Minibinder design against a phage gp6-like head-tail connector protein

The starting design was a 75-residue minibinder of three helices, and the model found no reliable way to seat it on its target, a phage gp6-like head-tail connector protein from Eubacteriales (possibly a single domain of it). All structures and all verdicts on binding were computed, not measured. Each candidate was made from, and compared with, the best design so far, called the parent sequence.

Target sequence: MIDCLSILSALREYYSAEGTDEELAPLCTAAAKEILPIISPKAEHSDIRLINLAAAMVNYRLCVKNMHSAEGVTSFKAGDVTVSVSPSAIIEQAEKEKAAATVAALPLLKDESFFFGQVSI

Starting binder sequence: NHLSIKELIKIMEKLIKKMKRDSKEIRLGIMAFKIFTSHYEEAEKNGDKKKVKKYEKILRKIAKYLIEEAEKQNS

Backbone model:
């Protein structure tokens, strides 16, 4: 199983995840459990590509969760310029990052089980 | 004076990895940089020169802000 602390470290290093370790660790564990059935038997679970995929999944879930909270619209000042970012842009970026992480991890996944795009609503 | 936007993006990716995320503004700035990088890359792929120029200007302003904040963290 992918190490939860490694996922948490990647989540904080590559994404601007907010929250305590107590809040984030269960999400990292859940992502590790979700990926476990689709990891190739040949793959090492310490491979950075699997860790990064799990972190991208957690980040996506956090972005969706935060969209449902009262802090949906974000802006900041870069000097005398204000930059605004919409909640939909935040979620779209998180999905793109998850898709890229999935592609990078494909050699480590089972041939028939990696279909995020195959699952339809 | 002619740092290309692609060179700037590479530098900023390394800088962002090292930055302490001490404030909401820094965390938002990092997220905005990633988002506008994606917008820039899409505009470049589509050949939309007007959007490419627009996003490059935004990215340079965000980068200036983040560089200044990183320097404060390391002083």
């Amino acid at each position: 199983m992918i190490d939860c602390l490694s996922i948490l470290s990647a989540l904080r290093e590559y994404y601007s995840a907010e929250g305590t370790d107590e809040e984030l660790a269960p999400l990292c564990t859940a992502a590790a459990k979700e990926i476990l059935p689709i990891i190739s038997p040949k793959a090492e679970h310490s491979d950075i590509r699997l860790i990064n995929l799990a972190a991208a999944m957690v980040n996506y879930r956090l972005c969706v969760k935060n969209m449902h909270s009262a802090e949906g619209v974000t802006s900041f000042k870069a000097g005398d310029v204000t930059v605004s970012v919409s909640p939909s842009a935040i979620i779209e970026q998180a999905e793109k990052e998850k898709a890229a992480a999935t592609v990078a991890a494909l050699p480590l996944l089972k041939d028939e089980s990696f279909f995020f795009g195959q699952v339809s609503i | 004076n002619h740092l290309s936007i692609k060179e700037l993006i590479k530098i900023m990716e390394k800088l962002i990895k090292k930055m302490k995320r001490d404030s909401k503004e820094i965390r938002l700035g990092i997220m905005a940089f990633k988002i506008f990088t994606s917008h820039y890359e899409e505009a470049e792929k589509n050949g939309d020169k007007k959007k490419v120029k627009k996003y490059e200007k935004i990215l340079r302003k965000i980068a200036k802000y983040l560089i200044e904040e990183a320097e404060k963290q390391n002083s």

Changed positions always belong to the binder.

Candidate 1. Isoleucine 35 to methionine, in helix 2, and tyrosine 65 to leucine, in helix 3, together underperformed in silico. One change made a branched side chain more flexible and the other removed an aromatic ring. Neither design had a dependable pose, so no contact explained the drop, and the starting design remained the parent sequence.

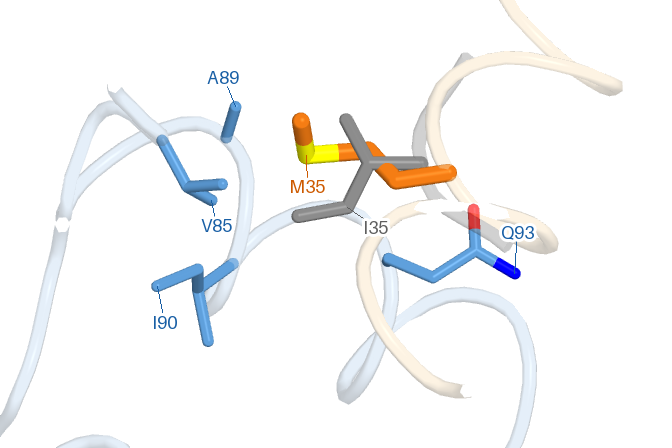
Isoleucine 35 to methionine is shown with target Val85, Ala89, Ile90 and Gln93, with the old side chain gray, the new one orange and target residues blue, as in all close-ups. The close-ups each come from a single predicted structure, whose polar contacts are dashed; the text counts only contacts that most of the models share.

Candidate 2. With glycine 29 to tryptophan, alanine 32 to lysine, phenylalanine 36 to tyrosine and lysine 61 to valine, predicted affinity was lower. The first three added bulk, charge and a hydroxyl along one face of helix 2, while the fourth removed a charge from helix 3. The binder's placement was still uncertain, leaving the cause unknown, and the changes were dropped.

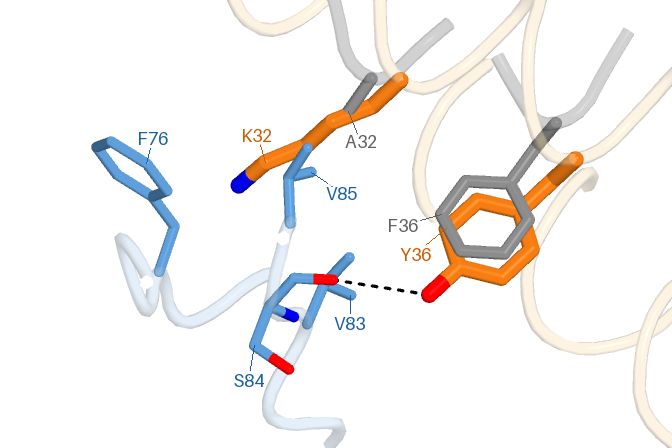
Alanine 32 to lysine and phenylalanine 36 to tyrosine appear beside target Phe76, Val83, Ser84 and Val85.

Candidate 3. Lysine 17 to arginine, in helix 1, and lysine 34 to arginine, in helix 2, were jointly predicted to be beneficial. A well-defined pose emerged, with Arg34 resting against the target's Tyr14 and hydrogen-bonding to its backbone. Arg17 made no lasting contact. Arginine keeps lysine's charge but has a flat end with more hydrogen-bond donors, which may have suited that tyrosine. Both changes entered the parent sequence.

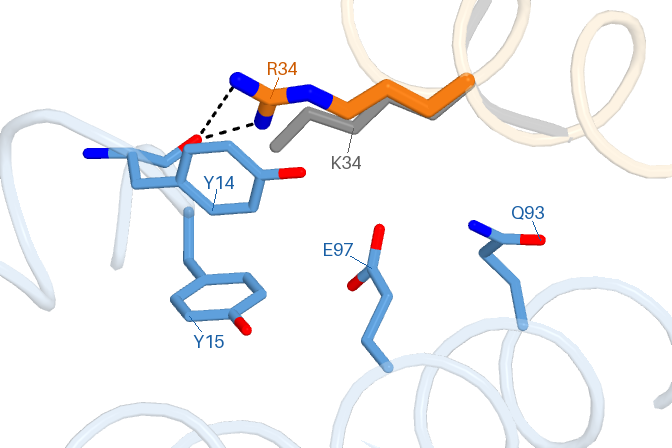
Lysine 34 to arginine is drawn with target Tyr14, Tyr15, Gln93 and Glu97.

Candidate 4. Arginine 34 to valine with isoleucine 62 to leucine gave lower predicted affinity. Arg34 had held the target's Tyr14, and Ile62, in helix 3, had leaned on the target's strand residues Phe76 and Val83. The pose now became uncertain. Valine is short and has no side-chain donor to replace arginine's, a plausible cause, though the altered shape at 62 could also have mattered. Neither was kept.

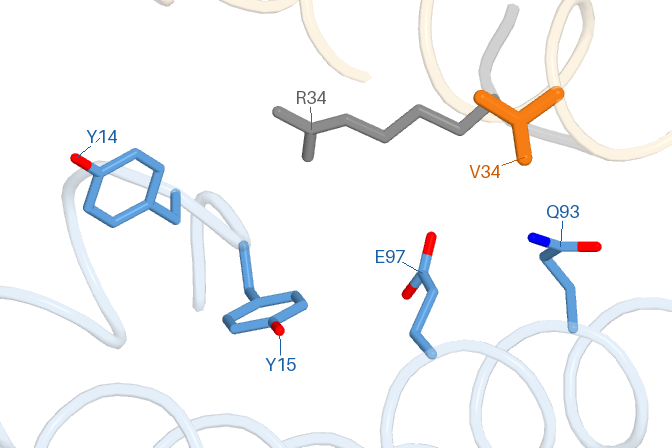
Arginine 34 to valine is seen near target Tyr14, Tyr15, Gln93 and Glu97.

Candidate 5. Glycine 29 to isoleucine and glutamate 42 to tyrosine, both in helix 2, were predicted to be strongly deleterious as a pair. Gly29 had just grazed the target's Phe76, and Glu42 had formed a salt bridge with its Lys96. No trustworthy pose remained. Crowding the ring and removing the charge pair were both possible explanations, and the parent sequence stood.

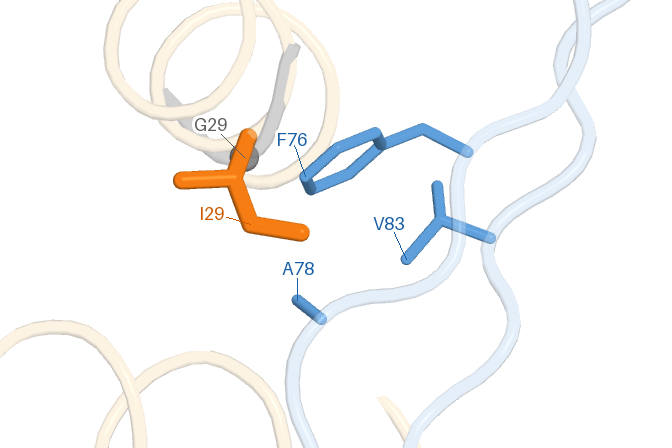
Glycine 29 to isoleucine is shown with target Phe76, Ala78 and Val83.

Candidate 6. A design carrying glutamate 13 to serine, arginine 34 to histidine, isoleucine 62 to methionine and tyrosine 65 to leucine underperformed badly in silico. In the parent sequence, Glu13 had brushed the target's Tyr14 and Arg34 had bonded to it, while Ile62 had lain against Phe76 and Val83, and Tyr65 against Phe76 and Ala78. Disturbing both target patches at once may explain why the binder could no longer be placed. The set was discarded.

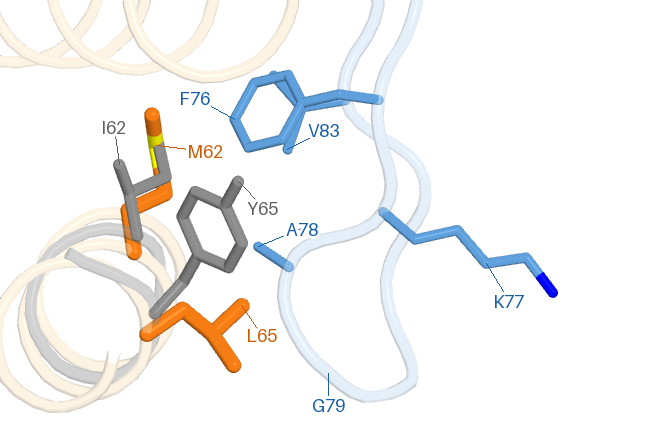
Tyrosine 65 to leucine and isoleucine 62 to methionine are laid onto the earlier design's pose, near target Phe76, Ala78 and Val83.

Candidate 7. Predicted affinity was lower for glutamate 13 to methionine combined with arginine 34 to valine. Glu13, in helix 1, had offered only a glancing contact with the target's Tyr14, whereas Arg34 had supplied packing and a hydrogen bond. The pose dissolved, as it had in candidates 4 and 6. That pointed to the loss of Arg34, although it was never replaced alone. The parent sequence was retained.

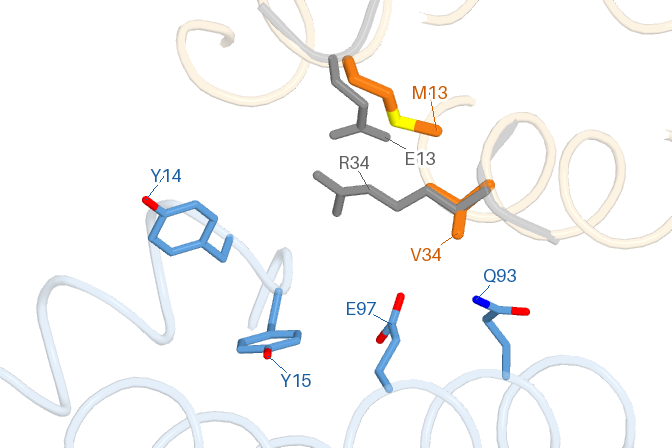
Arginine 34 to valine and glutamate 13 to methionine appear with target Tyr14, Tyr15, Gln93 and Glu97.

Candidate 8. Alanine 32 to isoleucine plus tyrosine 65 to valine outperformed the parent sequence in silico. Ala32 had reached only the target's Phe76, but Ile32 also covered Val83 and Val85, and the smaller Val65 preserved the contacts with Phe76 and Ala78. Elsewhere, the binder's Ile35 gained Val85 and its Ile58 gained Val83, while Lys61 left Val81, Ile62 left Val83 and Glu42 lost its salt bridge with Lys96. Better filling of this hydrophobic surface probably outweighed the losses. Both changes were carried forward.

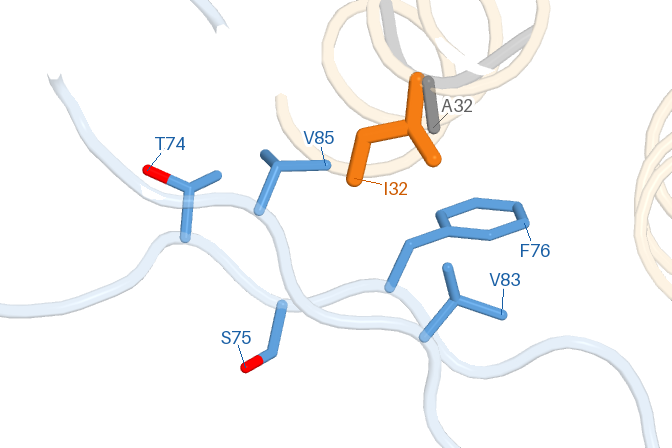
Alanine 32 to isoleucine is drawn with target Thr74, Ser75, Phe76, Val83 and Val85.

Candidate 9. Aspartate 22 to proline, in the loop after helix 1, and valine 52 to isoleucine, in helix 3, were predicted to be neutral. Pro22 settled against the target's Ser16, where Asp22 had made no regular contact, but the binder's Arg21 lost its hydrogen bonds to Ser16 and the backbone of Glu13. The gain and losses may have cancelled. Position 52 stayed clear of the target, and neither change was adopted.

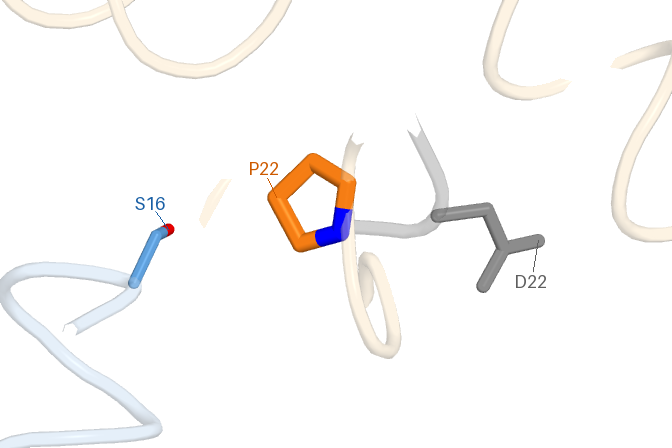
Aspartate 22 to proline is seen beside target Ser16.

Candidate 10. With isoleucine 16 to methionine, lysine 20 to arginine, aspartate 22 to proline and leucine 28 to methionine, predicted affinity was higher. In helix 2, Leu28 had contacted the target's Thr74 and Phe76, and the longer Met28 reached Val73 and Thr74 instead. Met16 and Pro22 made light new contacts with the target's Glu13 and Ser16, respectively, and Arg20 made no steady one. The binder's Arg17 now packed against target Glu13 and Tyr14, and Ile32 added Ser75, although Arg21 lost both hydrogen bonds and Arg34 lost its bond to Tyr14. The broader packing may have helped, but no single change could be credited. All four joined the parent sequence.

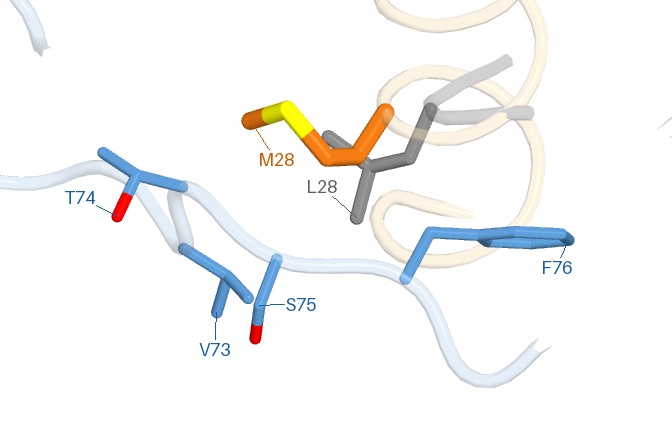
Leucine 28 to methionine is shown with target Val73, Thr74, Ser75 and Phe76.

Candidate 11. Arginine 17 to glutamine with leucine 66 to arginine gave much lower predicted affinity. Arg17 had stretched across the target's Glu13 and Tyr14, hydrogen-bonding to the latter, and Leu66, in helix 3, had skimmed Phe76. The model lost confidence in the pose. Glutamine may have lacked the reach and charge for the first site, while arginine put a charge beside the hydrophobic patch at the second. Both were rejected.

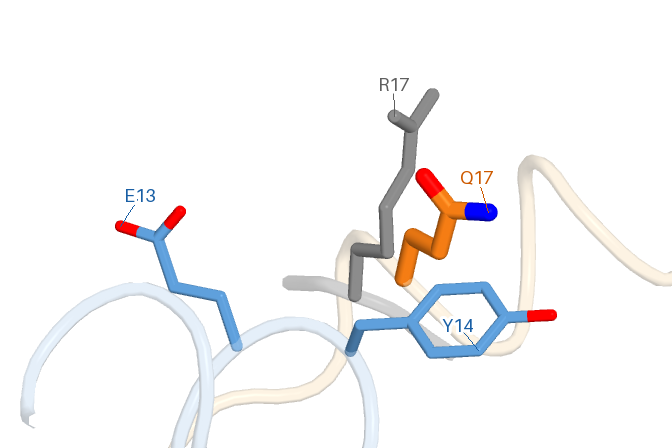
Arginine 17 to glutamine appears next to target Glu13 and Tyr14.

Candidate 12. Methionine 16 to histidine and isoleucine 62 to histidine together underperformed by a wide margin in silico. Met16 had only lightly met the target's Glu13, whereas Ile62 had packed against Phe76. With the histidines there was no clear pose. A polar ring at 62 was probably a poor substitute for an aliphatic side chain, though either change might also have disturbed the binder's own fold. The parent sequence stayed.

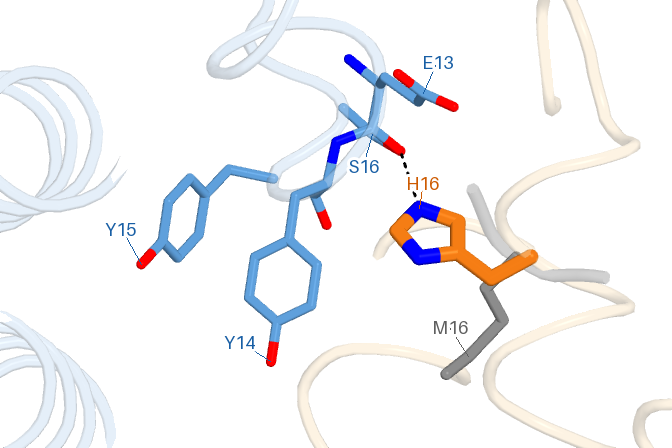
Methionine 16 to histidine is drawn with target Glu13, Tyr14, Tyr15 and Ser16.

Candidate 13. The pairing of glycine 29 to valine and lysine 61 to leucine was predicted to be highly deleterious. Gly29 had sat at the edge of the target's Phe76, and Lys61 had formed a salt bridge with Asp80 in a nearby target loop. The binder no longer had a definite position. As in candidate 5, a larger residue at 29 came with the removal of a charge pair, so the effects could not be separated. Neither was kept.

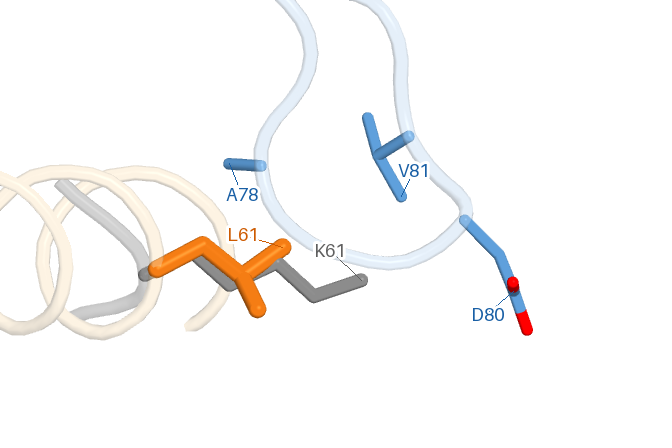
Lysine 61 to leucine is seen with target Ala78, Asp80 and Val81.

Candidate 14. For glutamate 25 to tyrosine, in helix 2, and asparagine 74 to alanine, near the binder's C terminus, predicted affinity was lower. Tyr25 kept the contact Glu25 had made with the target's Phe76 and added a hydrogen bond to the backbone of Lys77. The binder's Met28 exchanged Val73 for Ser75, its Ile32 gained Thr74, and its position 74 stayed away from the target. These contacts did not explain the decline. The changes were dropped.

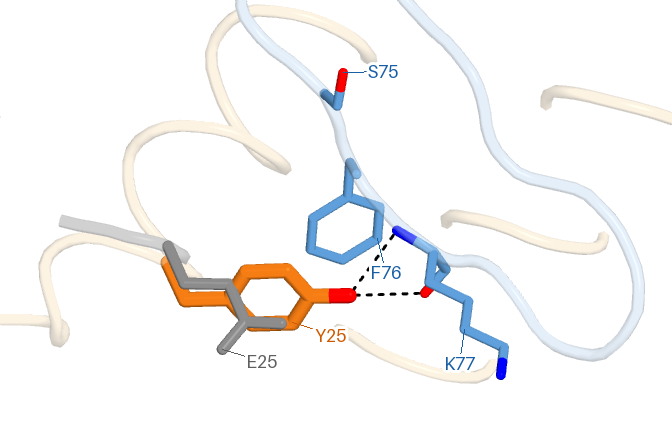
Glutamate 25 to tyrosine is shown with target Ser75, Phe76 and Lys77.

Candidate 15. Glycine 29 to methionine, made with isoleucine 58 to phenylalanine, severely underperformed in silico. Gly29 had bordered the target's Phe76, and Ile58, in helix 3, had rested on Val83. Enlarging both left no reliable pose. Tryptophan, isoleucine, valine and methionine at 29 had each appeared in a design that fared worse, suggesting little room there, although each came with other changes. The parent sequence was unchanged.

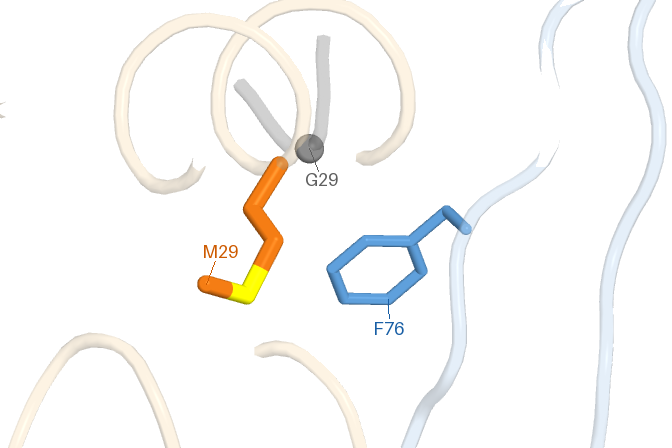
Glycine 29 to methionine appears beside target Phe76.

Candidate 16. Serine 38 to threonine and histidine 39 to arginine, neighbours in helix 2, were together predicted to be beneficial. Thr38 preserved the serine's hydrogen bond to the target's Gln93 while adding a methyl group. Arg39 just reached target Val85 and Ala89, where His39 had made no lasting contact, and the binder's Met28 let go of Val73. A little more cover at the edge of the hydrophobic patch may have helped, but these small shifts explained the gain only weakly. Both changes were carried forward.

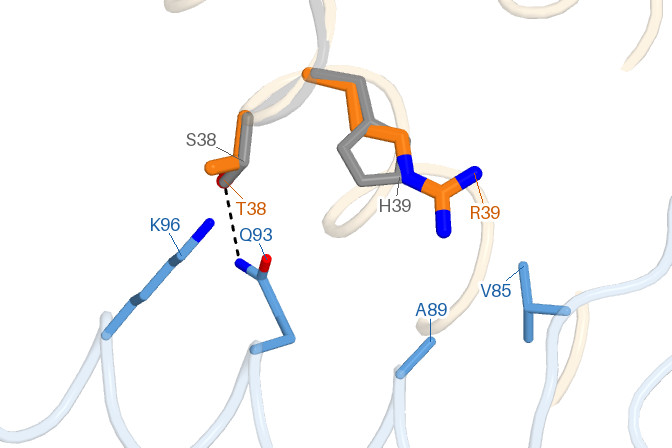
Serine 38 to threonine and histidine 39 to arginine are drawn with target Val85, Ala89, Gln93 and Lys96.

Candidate 17. Arginine 17 to asparagine, isoleucine 26 to tyrosine, isoleucine 32 to phenylalanine and glutamate 42 to glutamine gave far lower predicted affinity. Asn17 still touched the target's Tyr14 but lost the hydrogen bond to it and the contact with Glu13. Tyr26 gave up a faint contact with Phe76, and Gln42 lost the salt bridge with Lys96 that Glu42 had by then regained. The binder's Arg34 returned to Tyr14 at the expense of a salt bridge with Glu97. Phe32 added target Thr74 and Ser84 to the contacts of Ile32, and Thr38 gained Lys96. The lost charged interactions may have outweighed the extra packing, or the ring at 32 may have fitted poorly. None was kept.

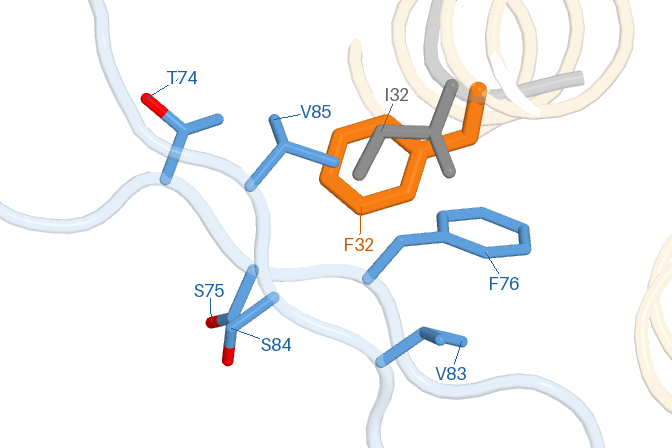
Isoleucine 32 to phenylalanine is seen with target Thr74, Ser75, Phe76, Val83, Ser84 and Val85.

Candidate 18. Isoleucine 26 to valine, in helix 2, with lysine 57 to phenylalanine, in helix 3, left predicted affinity about the same. The shorter Val26 lost a marginal contact with the target's Phe76, while Phe57 lay against Val81, where Lys57 had made no steady contact. Both positions seemed peripheral, or else their effects offset each other. The parent sequence was retained.

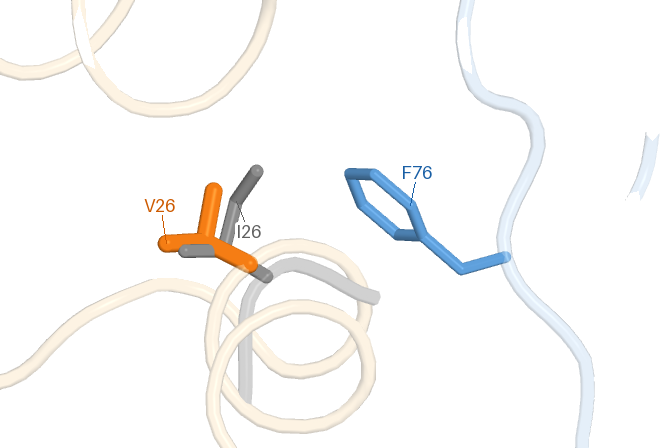
Isoleucine 26 to valine is shown near target Phe76.

Candidate 19. Isoleucine 35 to methionine and phenylalanine 36 to asparagine were jointly predicted to be strongly deleterious. Met35 kept the isoleucine's contacts with the target's Val85, Ala89, Ile90 and Gln93. Phe36 had covered Val83 and Val85, but Asn36 scarcely reached Val83, and the binder's Ile58 lost that valine too. A small polar amide on this hydrophobic surface was the likelier cause, although Met35 had also appeared in candidate 1 and could not be cleared. Both changes were discarded.

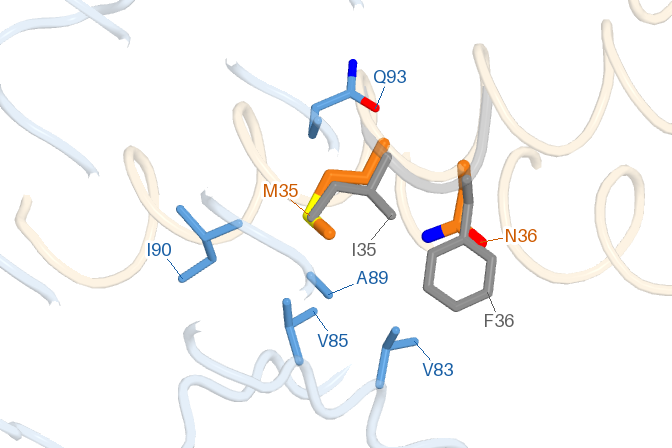
Isoleucine 35 to methionine and phenylalanine 36 to asparagine appear with target Val83, Val85, Ala89, Ile90 and Gln93.

The best design overall was candidate 16, which combined the changes from candidates 3, 8, 10 and 16. It far outperformed the starting design in silico and had a confidently modelled interface.

Final binder sequence: NHLSIKELIKIMEKLMRKMRRPSKEIRMGIMIFRIFTTRYEEAEKNGDKKKVKKYEKILRKIAKVLIEEAEKQNS

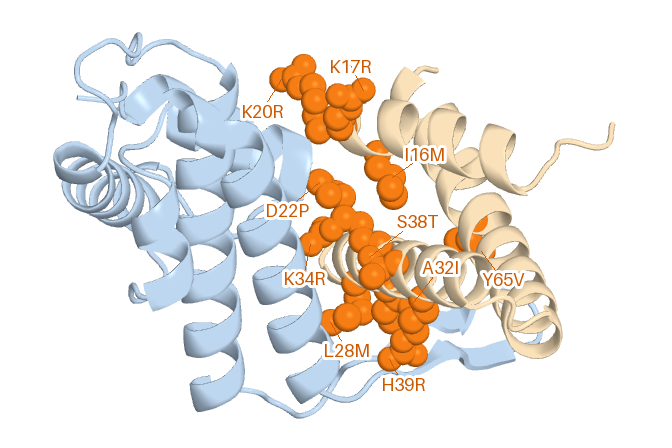
The whole final complex is shown with the target pale blue, the binder pale orange and side chains that differ from the start as orange spheres.

On this target, the predictions favored hydrophobic cover over Phe76, Ala78, Val83 and Val85 and the adjoining helix residues Ala89 and Ile90. Binder helix 2 supplied most of it through branched Ile32 and Ile35 and aromatic Phe36, flanked by Met28 on the target's Thr74 and Met31 on Ile90. Helix 3 added the aliphatic Ile58, Ile62 and Val65, and the binder's Glu25 also leaned on Phe76.

Around that core, the predictions favored long charged side chains and matched polar partners. The binder's Arg17 packed against the target's Glu13 and Tyr14, and the hydroxyl-bearing Thr38 bonded to Gln93. Salt bridges ran from binder Arg27 to target Glu18, Arg34 to Glu97, Glu42 to Lys96 and Lys61 to Asp80.

Because changes always came in groups, the cautions for individual positions remained inferences. The predictions argued against any side chain at 29, polar or charged residues at 32, 36 or 62, shorter replacements for Arg17 or Arg34, and removing the charge at 42 or 61. They favored a snug hydrophobic fit with its ring of charges intact over extra contacts from large aromatic residues.